Shaping a nanobody interface against a HicA family toxin

A surface that mixes oily side chains with charged ones poses a chemical problem: a binder gains by shielding the former from water, but pays for burying the latter without a polar partner. The site considered here, on a HicA family toxin from a type II toxin-antitoxin system of Bacillota, was such a surface, spread over a helix, strands and adjoining loops. All structures and effects on binding described below came from computational prediction, and none from a laboratory experiment.

Target sequence: MPHYEKLYRKMKNNPKDVRFEDLEKLMTRVGGFETLPGKGDHVVFVHPDTGVQITVDTRGKRKPLKRYIVNDCLKLFDELNPDFGKEE

Starting nanobody (VHH): ELQLVESGGGLVQAGGSLTVSCAASGRISDFYLMAWSRQAPGKERELVAGIFRSGRLEYADTVKGRFTISRDNAKNTLYLQMNSLKPEDTAMYYCAAVERTPGGRRKFTRYWGQGTQVTVSG

Modelled complex:
């Protein structure tokens, strides 16, 4: 878990330098999302406990993701995982 | 125990509009997510629209710009306004409430109503 917190903070601070494989790790291993294939280079993140989805254009997975895609995914992650990285 | 009762379904012509409602027996402002999902024959149930407790709205790509989710917390009622209806919108529409499940493997528990049928002809 501590390395996923580091990954999350890096993504929050620098969303223009995020590759799909890092986003996928966070969303699926911590976020509670599963993946389904989309059309072409798209991947759908599905949150089975709520039914919430977000479709991501992976751009062939070699290029960094568009900043707005990363930010939109992180916003959903935050809504669905409000206790992540918060300890008292 | 939470009860969710949908109403307002019916037959409507393509291009038409319809509002469906969901009356809740409990306070809907307390739930993490209130949502509408739909299931057409032979297809899996899909989330159509949701409103998080924070106020953030989510819509399926297939309904963006045509459907609007809203809530009236004083009446404990969730609404879905459906405009520019298409035959592919034909489905059973279900109200859902999502709460966090403390202490378990699951983070969330989802409650369902019995559904209201929307049929779009033409």
């Amino acid at each position: 878990m501590p390395h996923y917190e580091k990954l999350y903070r890096k993504m929050k601070n620098n969303p223009k330098d995020v590759r799909f494989e890092d986003l996928e790790k966070l969303m699926t291993r911590v976020g509670g999302f599963e993946t389904l294939p989309g059309k072409g280079d798209h991947v759908v993140f599905v949150h089975p406990d709520t039914g919430v989805q977000i479709t991501v254009d992976t751009r062939g997975k070699r290029k960094p993701l568009k900043r707005y895609i990363v930010n939109d995914c992180l916003k959903l992650f935050d809504e669905l995982n409000p206790d992540f990285g918060k300890e008292e | 125990e939470l009860q969710l009762v949908e109403s307002g379904g019916g037959l409507v012509q393509a291009g038409g509009s319809l509002t469906v409602s969901c009356a809740a027996s409990g306070r809907i402002s307390d739930f993490y997510l209130m949502a509408w999902s739909r299931q057409a024959p032979g297809k899996e149930r899909e989330l159509v629209a949701g409103i998080f407790r924070s106020g953030r709205l989510e819509y399926a790509d297939t309904v963006k710009g045509r459907f609007t989710i809203s809530r009236d917390n004083a009446k404990n009622t969730l609404y879905l306004q459906m405009n520019s209806l298409k035959p592919e919108d034909t489905a059973m529409y279900y109200c859902a409430a999502v709460e966090r499940t403390p202490g378990g493997r699951r983070k969330f528990t989802r409650y369902w109503g019995q559904g209201t049928q929307v049929t779009v002809s033409g």

Residues are numbered sequentially along each chain, without an antibody numbering scheme. The target's helix presented K75, L76, E79 and L80, followed by N81 and P82 in a loop. Another loop carried D49 and T50, flanked by the strand residues H47, G51, V52, Q53 and T55. In the starting model, the nanobody's second binding loop, CDR2, met the helix, while CDR1 and CDR3 reached both target loops. A script chose the replacements, and each step was made on the best design so far, the current lead.

The first step combined S54→G, E58→R and F108→E, and came out far behind the starting design in the prediction. Binder S54 had hydrogen-bonded to target E79, binder E58 had rested against target L76, and F108 in CDR3 had nestled among target H47, D49, T50 and L80. The variant could not be placed reliably. Exchanging an aromatic ring for a carboxylate beside the target's acidic D49 was plausibly costly, although its effect was not isolated.

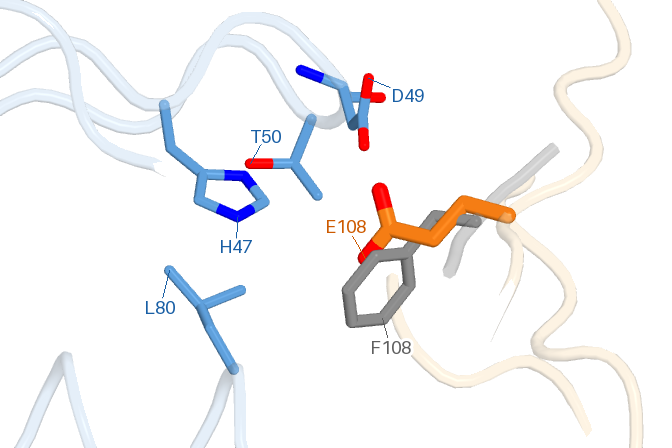
F108→E laid onto the earlier pose, with the old side chain gray, the new one orange, and target H47, D49, T50 and L80 blue. The close-ups each come from a single predicted structure, whose polar contacts are dashed; the text follows the consensus of the predictions, so the two can differ.

E58→N and K107→R together were expected to enhance affinity greatly, and this variant became the current lead. In CDR2, N58 gave up the glutamate's contact with target L76, lying instead against target V52 and hydrogen-bonding to the backbone of target Q53. A neutral amide can both donate and accept hydrogen bonds, which may have suited this strand. In CDR3, R107 lost the lysine's hydrogen bond to target N81 and only grazed target D49. Elsewhere, binder Y32 moved from target P82 to E79, and binder R56 formed a salt bridge with that glutamate while approaching the like charge of target K75.

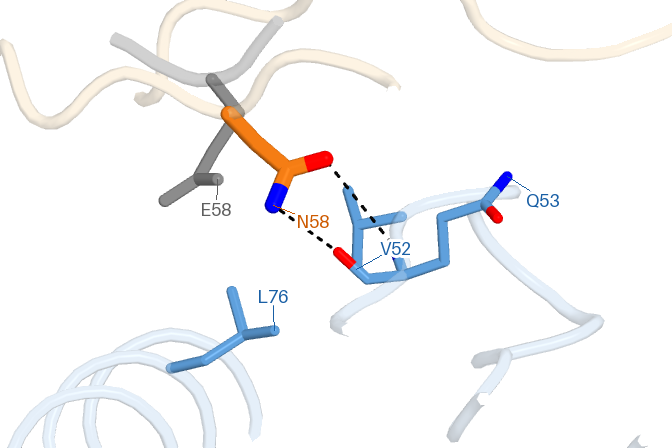
E58→N beside target V52, Q53 and L76.

The next step, Y32→W, N58→S, R106→H and R107→T, fell far behind in the prediction. W32 in CDR1 kept the hydrogen bond to the backbone of target E79 and spread onto target T50 and L80, but the shorter S58 scarcely reached target V52 and Q53. In CDR3, position 106 exchanged one faint contact for others, T107 had no stable partner, and R110 no longer leaned on target T50. Losing the strand hydrogen bond may have mattered, and the larger ring did not rescue the combination.

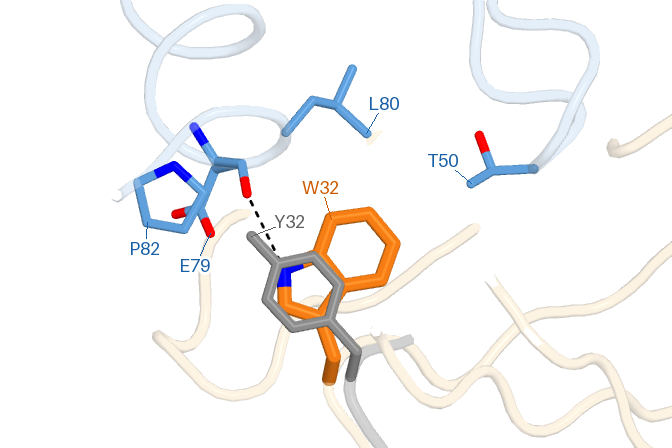
Y32→W with target T50, E79, L80 and P82.

A variant carrying R56→L, V98→M, G103→E and R110→K came out ahead in the prediction, and all four replacements were carried forward. Binder L56 still lay against target K75 and E79, sacrificing a salt bridge but removing a positive charge near the lysine. Leucine could plausibly cover the hydrocarbon stems of both residues. In CDR3, K110 formed a salt bridge with target D49 and kept a hydrogen bond to its backbone, though it lost the arginine's bonds to target P48 and T50. Binder M98 and L33 closed onto target T50, while binder E103 stayed unengaged. Binder F108 traded close contact with target H47 and D49 for a hydrogen bond from its own backbone to D49. No single replacement could be credited.

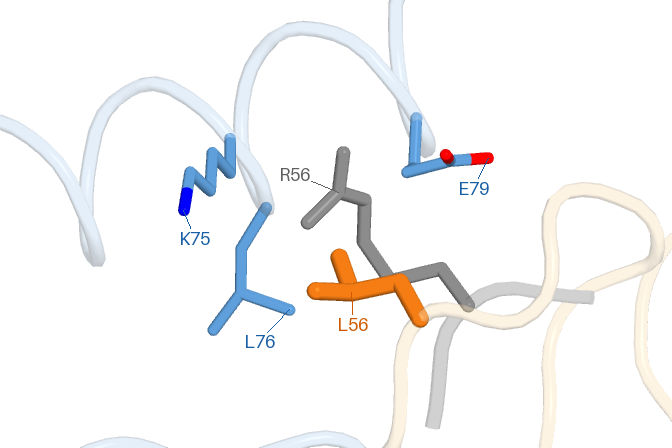
R56→L beside target K75, L76 and E79.

L56→D with K110→Y was expected to reduce affinity sharply, and no dependable binding arrangement emerged. Judging from the current lead, the aspartate would have put negative charge beside target E79, where leucine had offered a nonpolar surface. The tyrosine could not have preserved the salt bridge to target D49. Either change could have contributed.

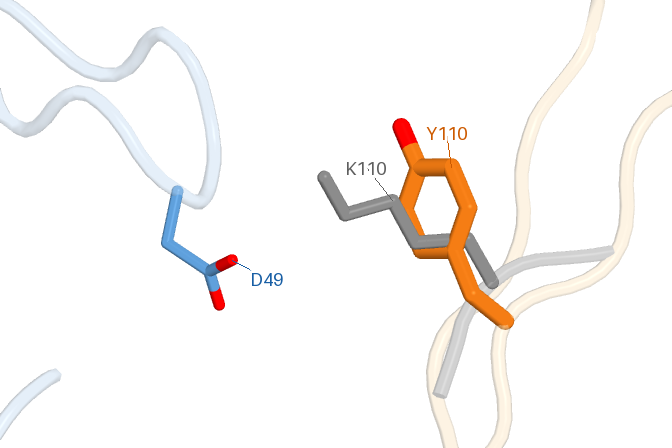
K110→Y laid onto the earlier pose near target D49.

The prediction put the combination of F52→G, R100→K and R107→G far behind. F52 in CDR2 had spanned target V52, L76, E79 and L80, linking strand and helix. Binder R100 had bonded to the backbone of target L80 and rested on target P82, whereas binder R107 had been marginal. The variant's position was uncertain, but removing the whole ring from a largely hydrophobic patch seemed the likeliest cause.

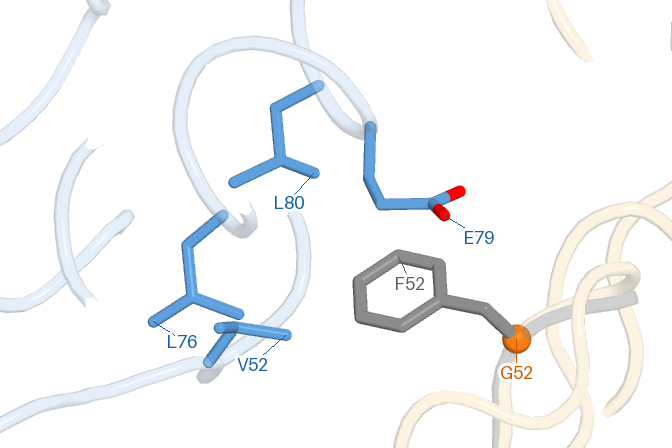
F52→G laid onto the earlier pose, with target V52, L76, E79 and L80.

With Y32→N, F52→H and N58→Q, a large reduction in affinity was expected. The nanobody adopted a different pose. Its residue 32 left target E79 to hydrogen-bond with target P48 and D49, and its H52 lay by target P48, T50 and G51, away from the helix. Binder Q58 touched target Q53 without the former backbone bond. The new polar contacts apparently made a poor substitute for covering the target's leucines.

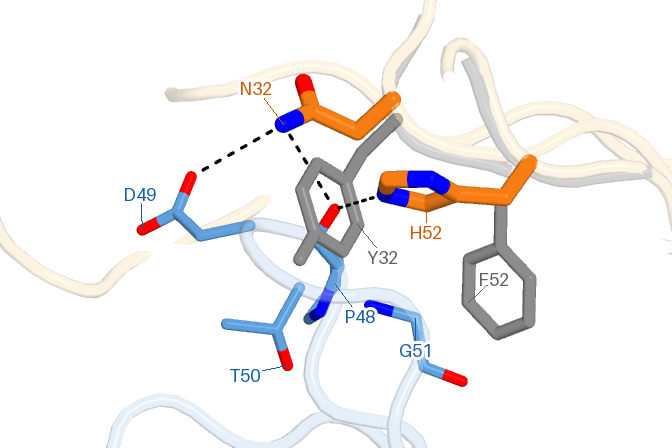
F52→H and Y32→N, with the old binder laid onto the new pose beside target P48, D49, T50 and G51.

The following step introduced F52→K, N58→Q and K110→Y, and came out far behind in the prediction. It yielded no trustworthy pose, so its cost could only be inferred from the old contacts. Lysine would have brought charge to target L76 and L80, glutamine lengthened the side chain that had reached the backbone of target Q53, and tyrosine removed the charge paired with target D49.

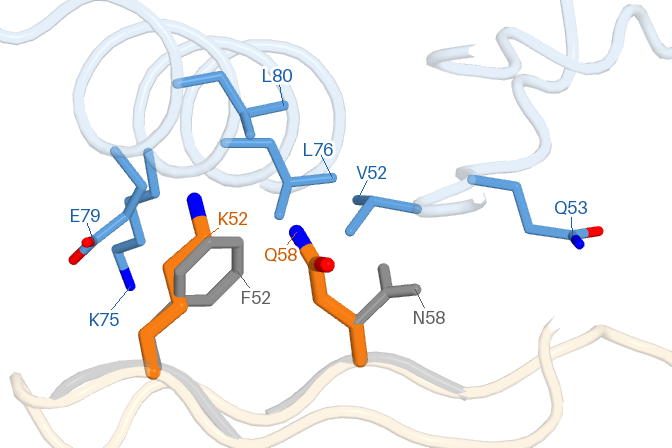
F52→K and N58→Q laid onto the earlier pose, with target V52, Q53, K75, L76, E79 and L80.

S54→G, L56→Y and Y59→Q, all in CDR2, were together expected to reduce affinity. Glycine lacked the hydroxyl that had bonded to target E79, and binder Q59 lost a faint contact with target Q53. Binder Y56 reached target L76 as well as K75 and E79, but binder F52 slipped off target V52. Wider coverage of the helix seemingly did not repay these losses.

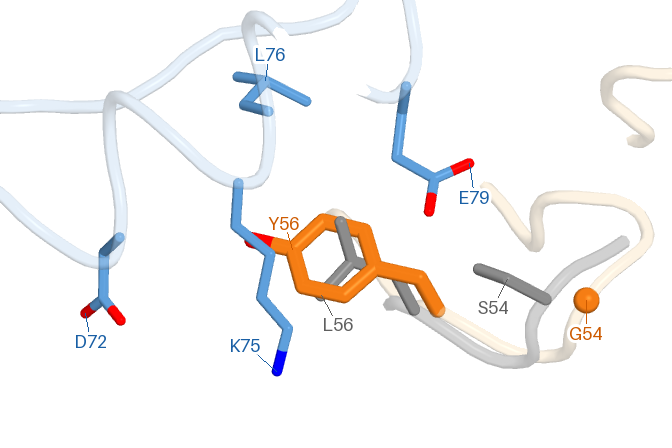
L56→Y and S54→G with target D72, K75, L76 and E79.

Y32→D and T109→I left predicted affinity about the same, so the current lead was retained. Binder D32 abandoned the tyrosine's contacts with target E79, while I109 in CDR3 gained a backbone-to-backbone hydrogen bond with target D49 and settled against T50. The pose shifted, bringing binder R107 onto target L80 and binder F108 onto target D49. It also drew binder L33 and M98 off target T50, and binder R100 off target P82. Gains and losses may have cancelled.

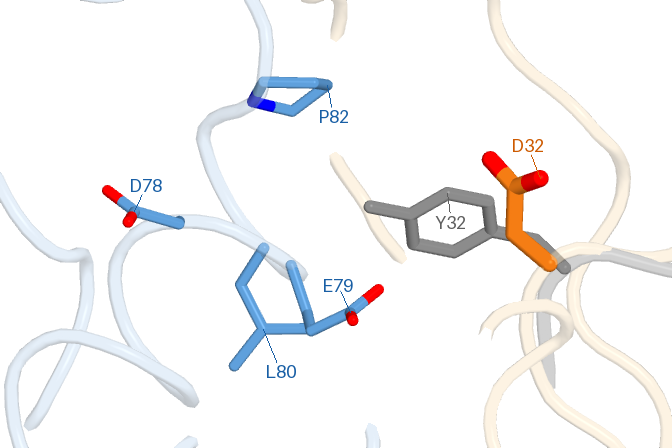
Y32→D with target D78, E79, L80 and P82.

The variant with F52→V, Y59→E and R100→Q trailed far behind in the prediction and could not be positioned with confidence. Valine kept binder position 52 hydrophobic but was probably too small to span the target's strand and helix. The other replacements altered a light contact with target Q53 and the side chain serving target L80 and P82, so the blame could have been shared.

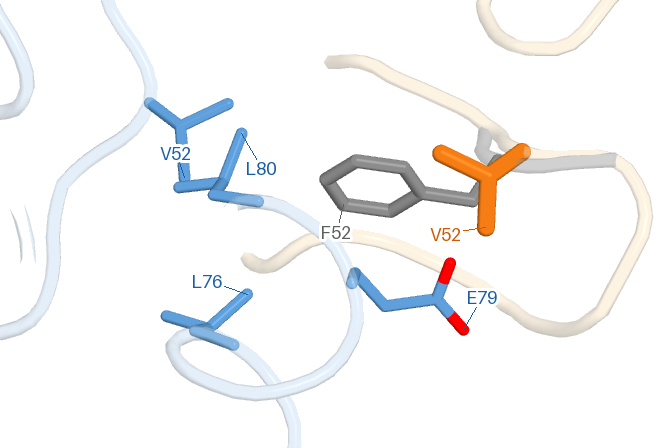
Binder F52→V laid onto the earlier pose, with target V52, L76, E79 and L80.

Y32→D, R100→K and F108→Y were jointly expected to enhance affinity, and all three entered the current lead. Binder Y108 kept the contacts with target T50 and L80 and its backbone bond to target D49, while also fitting against target H47 and D49. A ring with a polar tip might suit this partly polar recess. Binder K100 reproduced the arginine's contacts with target L80 and P82, and binder D32 again released target E79. The contacts alone did not establish which replacement was responsible.

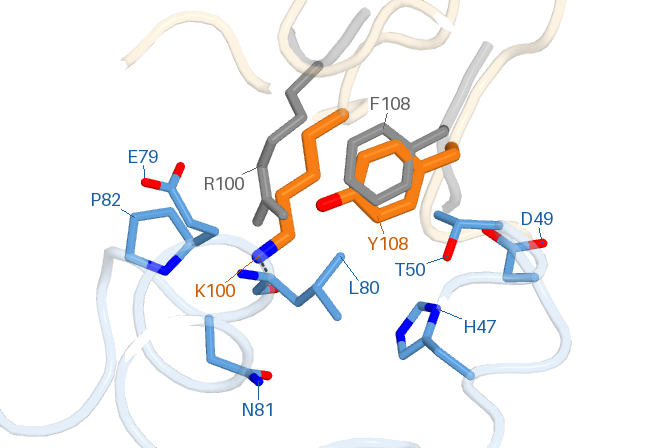
F108→Y and R100→K with target H47, D49, T50, E79, L80, N81 and P82.

Next, L56→F, R107→E and K110→M came out behind in the prediction. Binder F56 covered target K75, L76 and E79, as leucine by then already did, and binder E107 only brushed target D49, though now with a like charge. Binder M110 lost both the salt bridge and the backbone hydrogen bond to that aspartate, and binder Y108 also disengaged from it. A loosened hold on target D49 was the simplest interpretation.

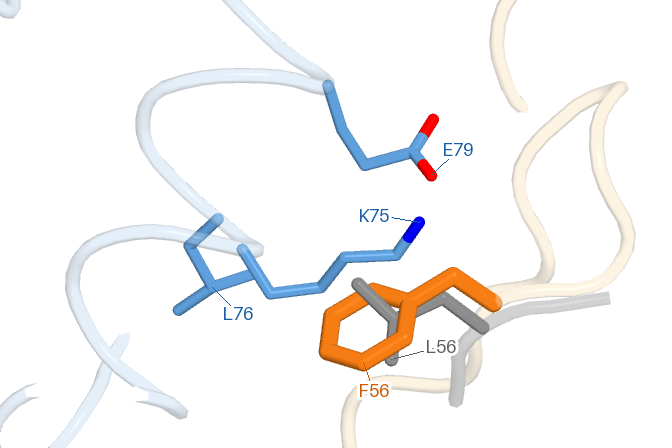
L56→F beside target K75, L76 and E79.

Pairing F52→K with R107→I was expected to reduce affinity greatly, and left the binding geometry unresolved. Since binder R107 had only skimmed target D49, suspicion fell mainly on binder position 52. Burying a lysine against target V52, L76 and L80 would strip water from its charge, a cost that nearby target E79 apparently could not offset.

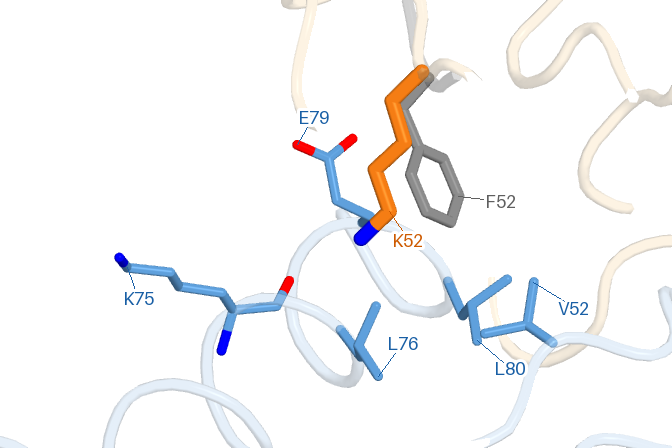
F52→K laid onto the earlier pose, with target V52, K75, L76, E79 and L80.

K100→R, E103→R and Y108→F came out about level in the prediction and were not adopted. Binder R100 kept the contacts with target L80 and P82, binder F108 matched all those of the tyrosine, and binder R103 found no lasting partner. This argued against a special role for the tyrosine hydroxyl and left the earlier gain without a clear structural explanation.

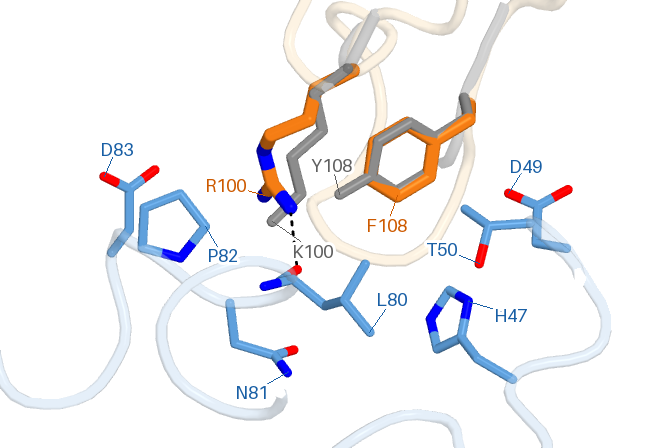
Y108→F and K100→R with target H47, D49, T50, L80, N81, P82 and D83.

Little change in affinity was expected from R53→S in CDR2 and G104→N in CDR3, and the current lead stood. Neither position engaged the target consistently before or after replacement, even though binder residue 53 lay between two residues that did.

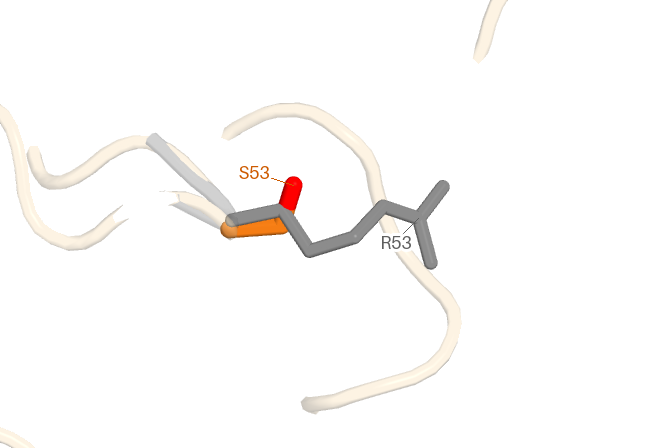
R53→S, with no target residue close enough to be drawn.

N58→V together with Y108→K came out far behind in the prediction. Binder V58 still touched target V52, but its side chain could not hydrogen-bond to the backbone of target Q53. Binder K108 retained none of the ring's contacts with target H47, D49, T50 and L80. The disruption appeared to spread through CDR3, as K100 lost its bond to target L80 and K110 its salt bridge to target D49.

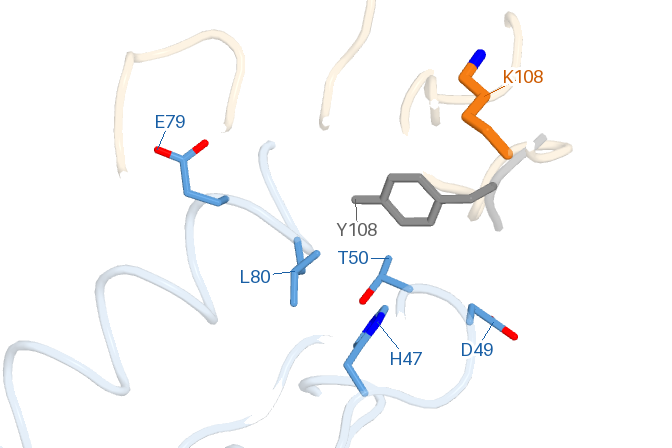
Y108→K with target H47, D49, T50, E79 and L80.

With M34→L, E103→A and G104→N, predicted affinity was essentially unchanged, and the replacements were not kept. These CDR1 and CDR3 positions made no persistent contact with the target in either design, which probably explained their tolerance.

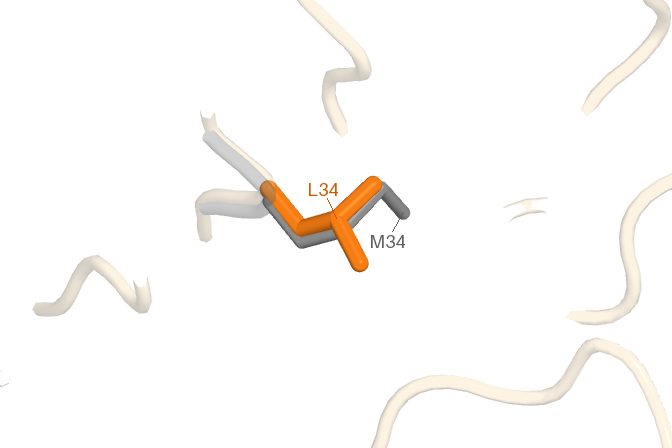
M34→L, with no target residue near enough to be shown.

The best design overall was therefore the one formed by the step combining Y32→D, R100→K and F108→Y. It also carried E58→N, K107→R, R56→L, V98→M, G103→E and R110→K from earlier steps. It came out far ahead of the starting design in the prediction, with a confidently modelled interface.

Final sequence: ELQLVESGGGLVQAGGSLTVSCAASGRISDFDLMAWSRQAPGKERELVAGIFRSGLLNYADTVKGRFTISRDNAKNTLYLQMNSLKPEDTAMYYCAAMEKTPEGRRRYTKYWGQGTQVTVSG

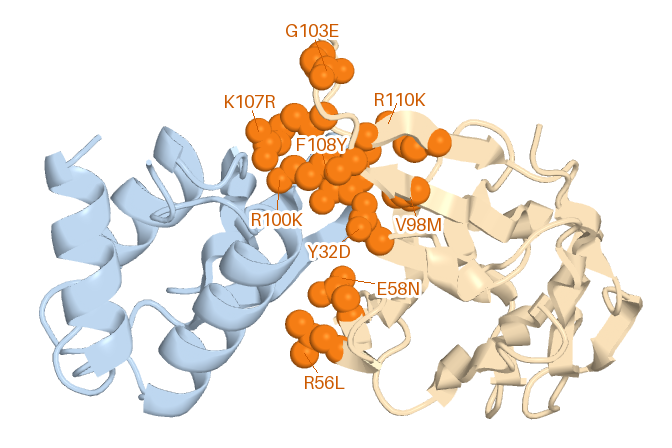
The whole final complex, with the target pale blue, the binder pale orange and the side chains that differ from the start as orange spheres.

Because replacements always came in groups, the preferences at individual positions remained inferences. Above all, the predictions favored two aromatic anchors on the binder: phenylalanine at 52, across target V52, L76, E79 and L80, and phenylalanine or tyrosine at 108, among target H47, D49, T50 and L80. Around these they favored asparagine at 58 for the backbone of target Q53, serine at 54 for target E79, leucine at 56 along the helix, lysine or arginine at 100 for target L80 and P82, and lysine at 110 opposite target D49. Binder L33 and M98 covered target T50, while framework L47 and D61 met target G51 and T55, respectively. Binder positions 34, 53, 103 and 104 tolerated the replacements tried, and 32 did not need a ring. The predictions disfavored designs that shrank or charged an aromatic anchor, placed an acid at binder position 56, or surrendered the polar bonds to target D49 and Q53, and they showed no benefit from designs with bulkier rings at binder positions 32 or 56.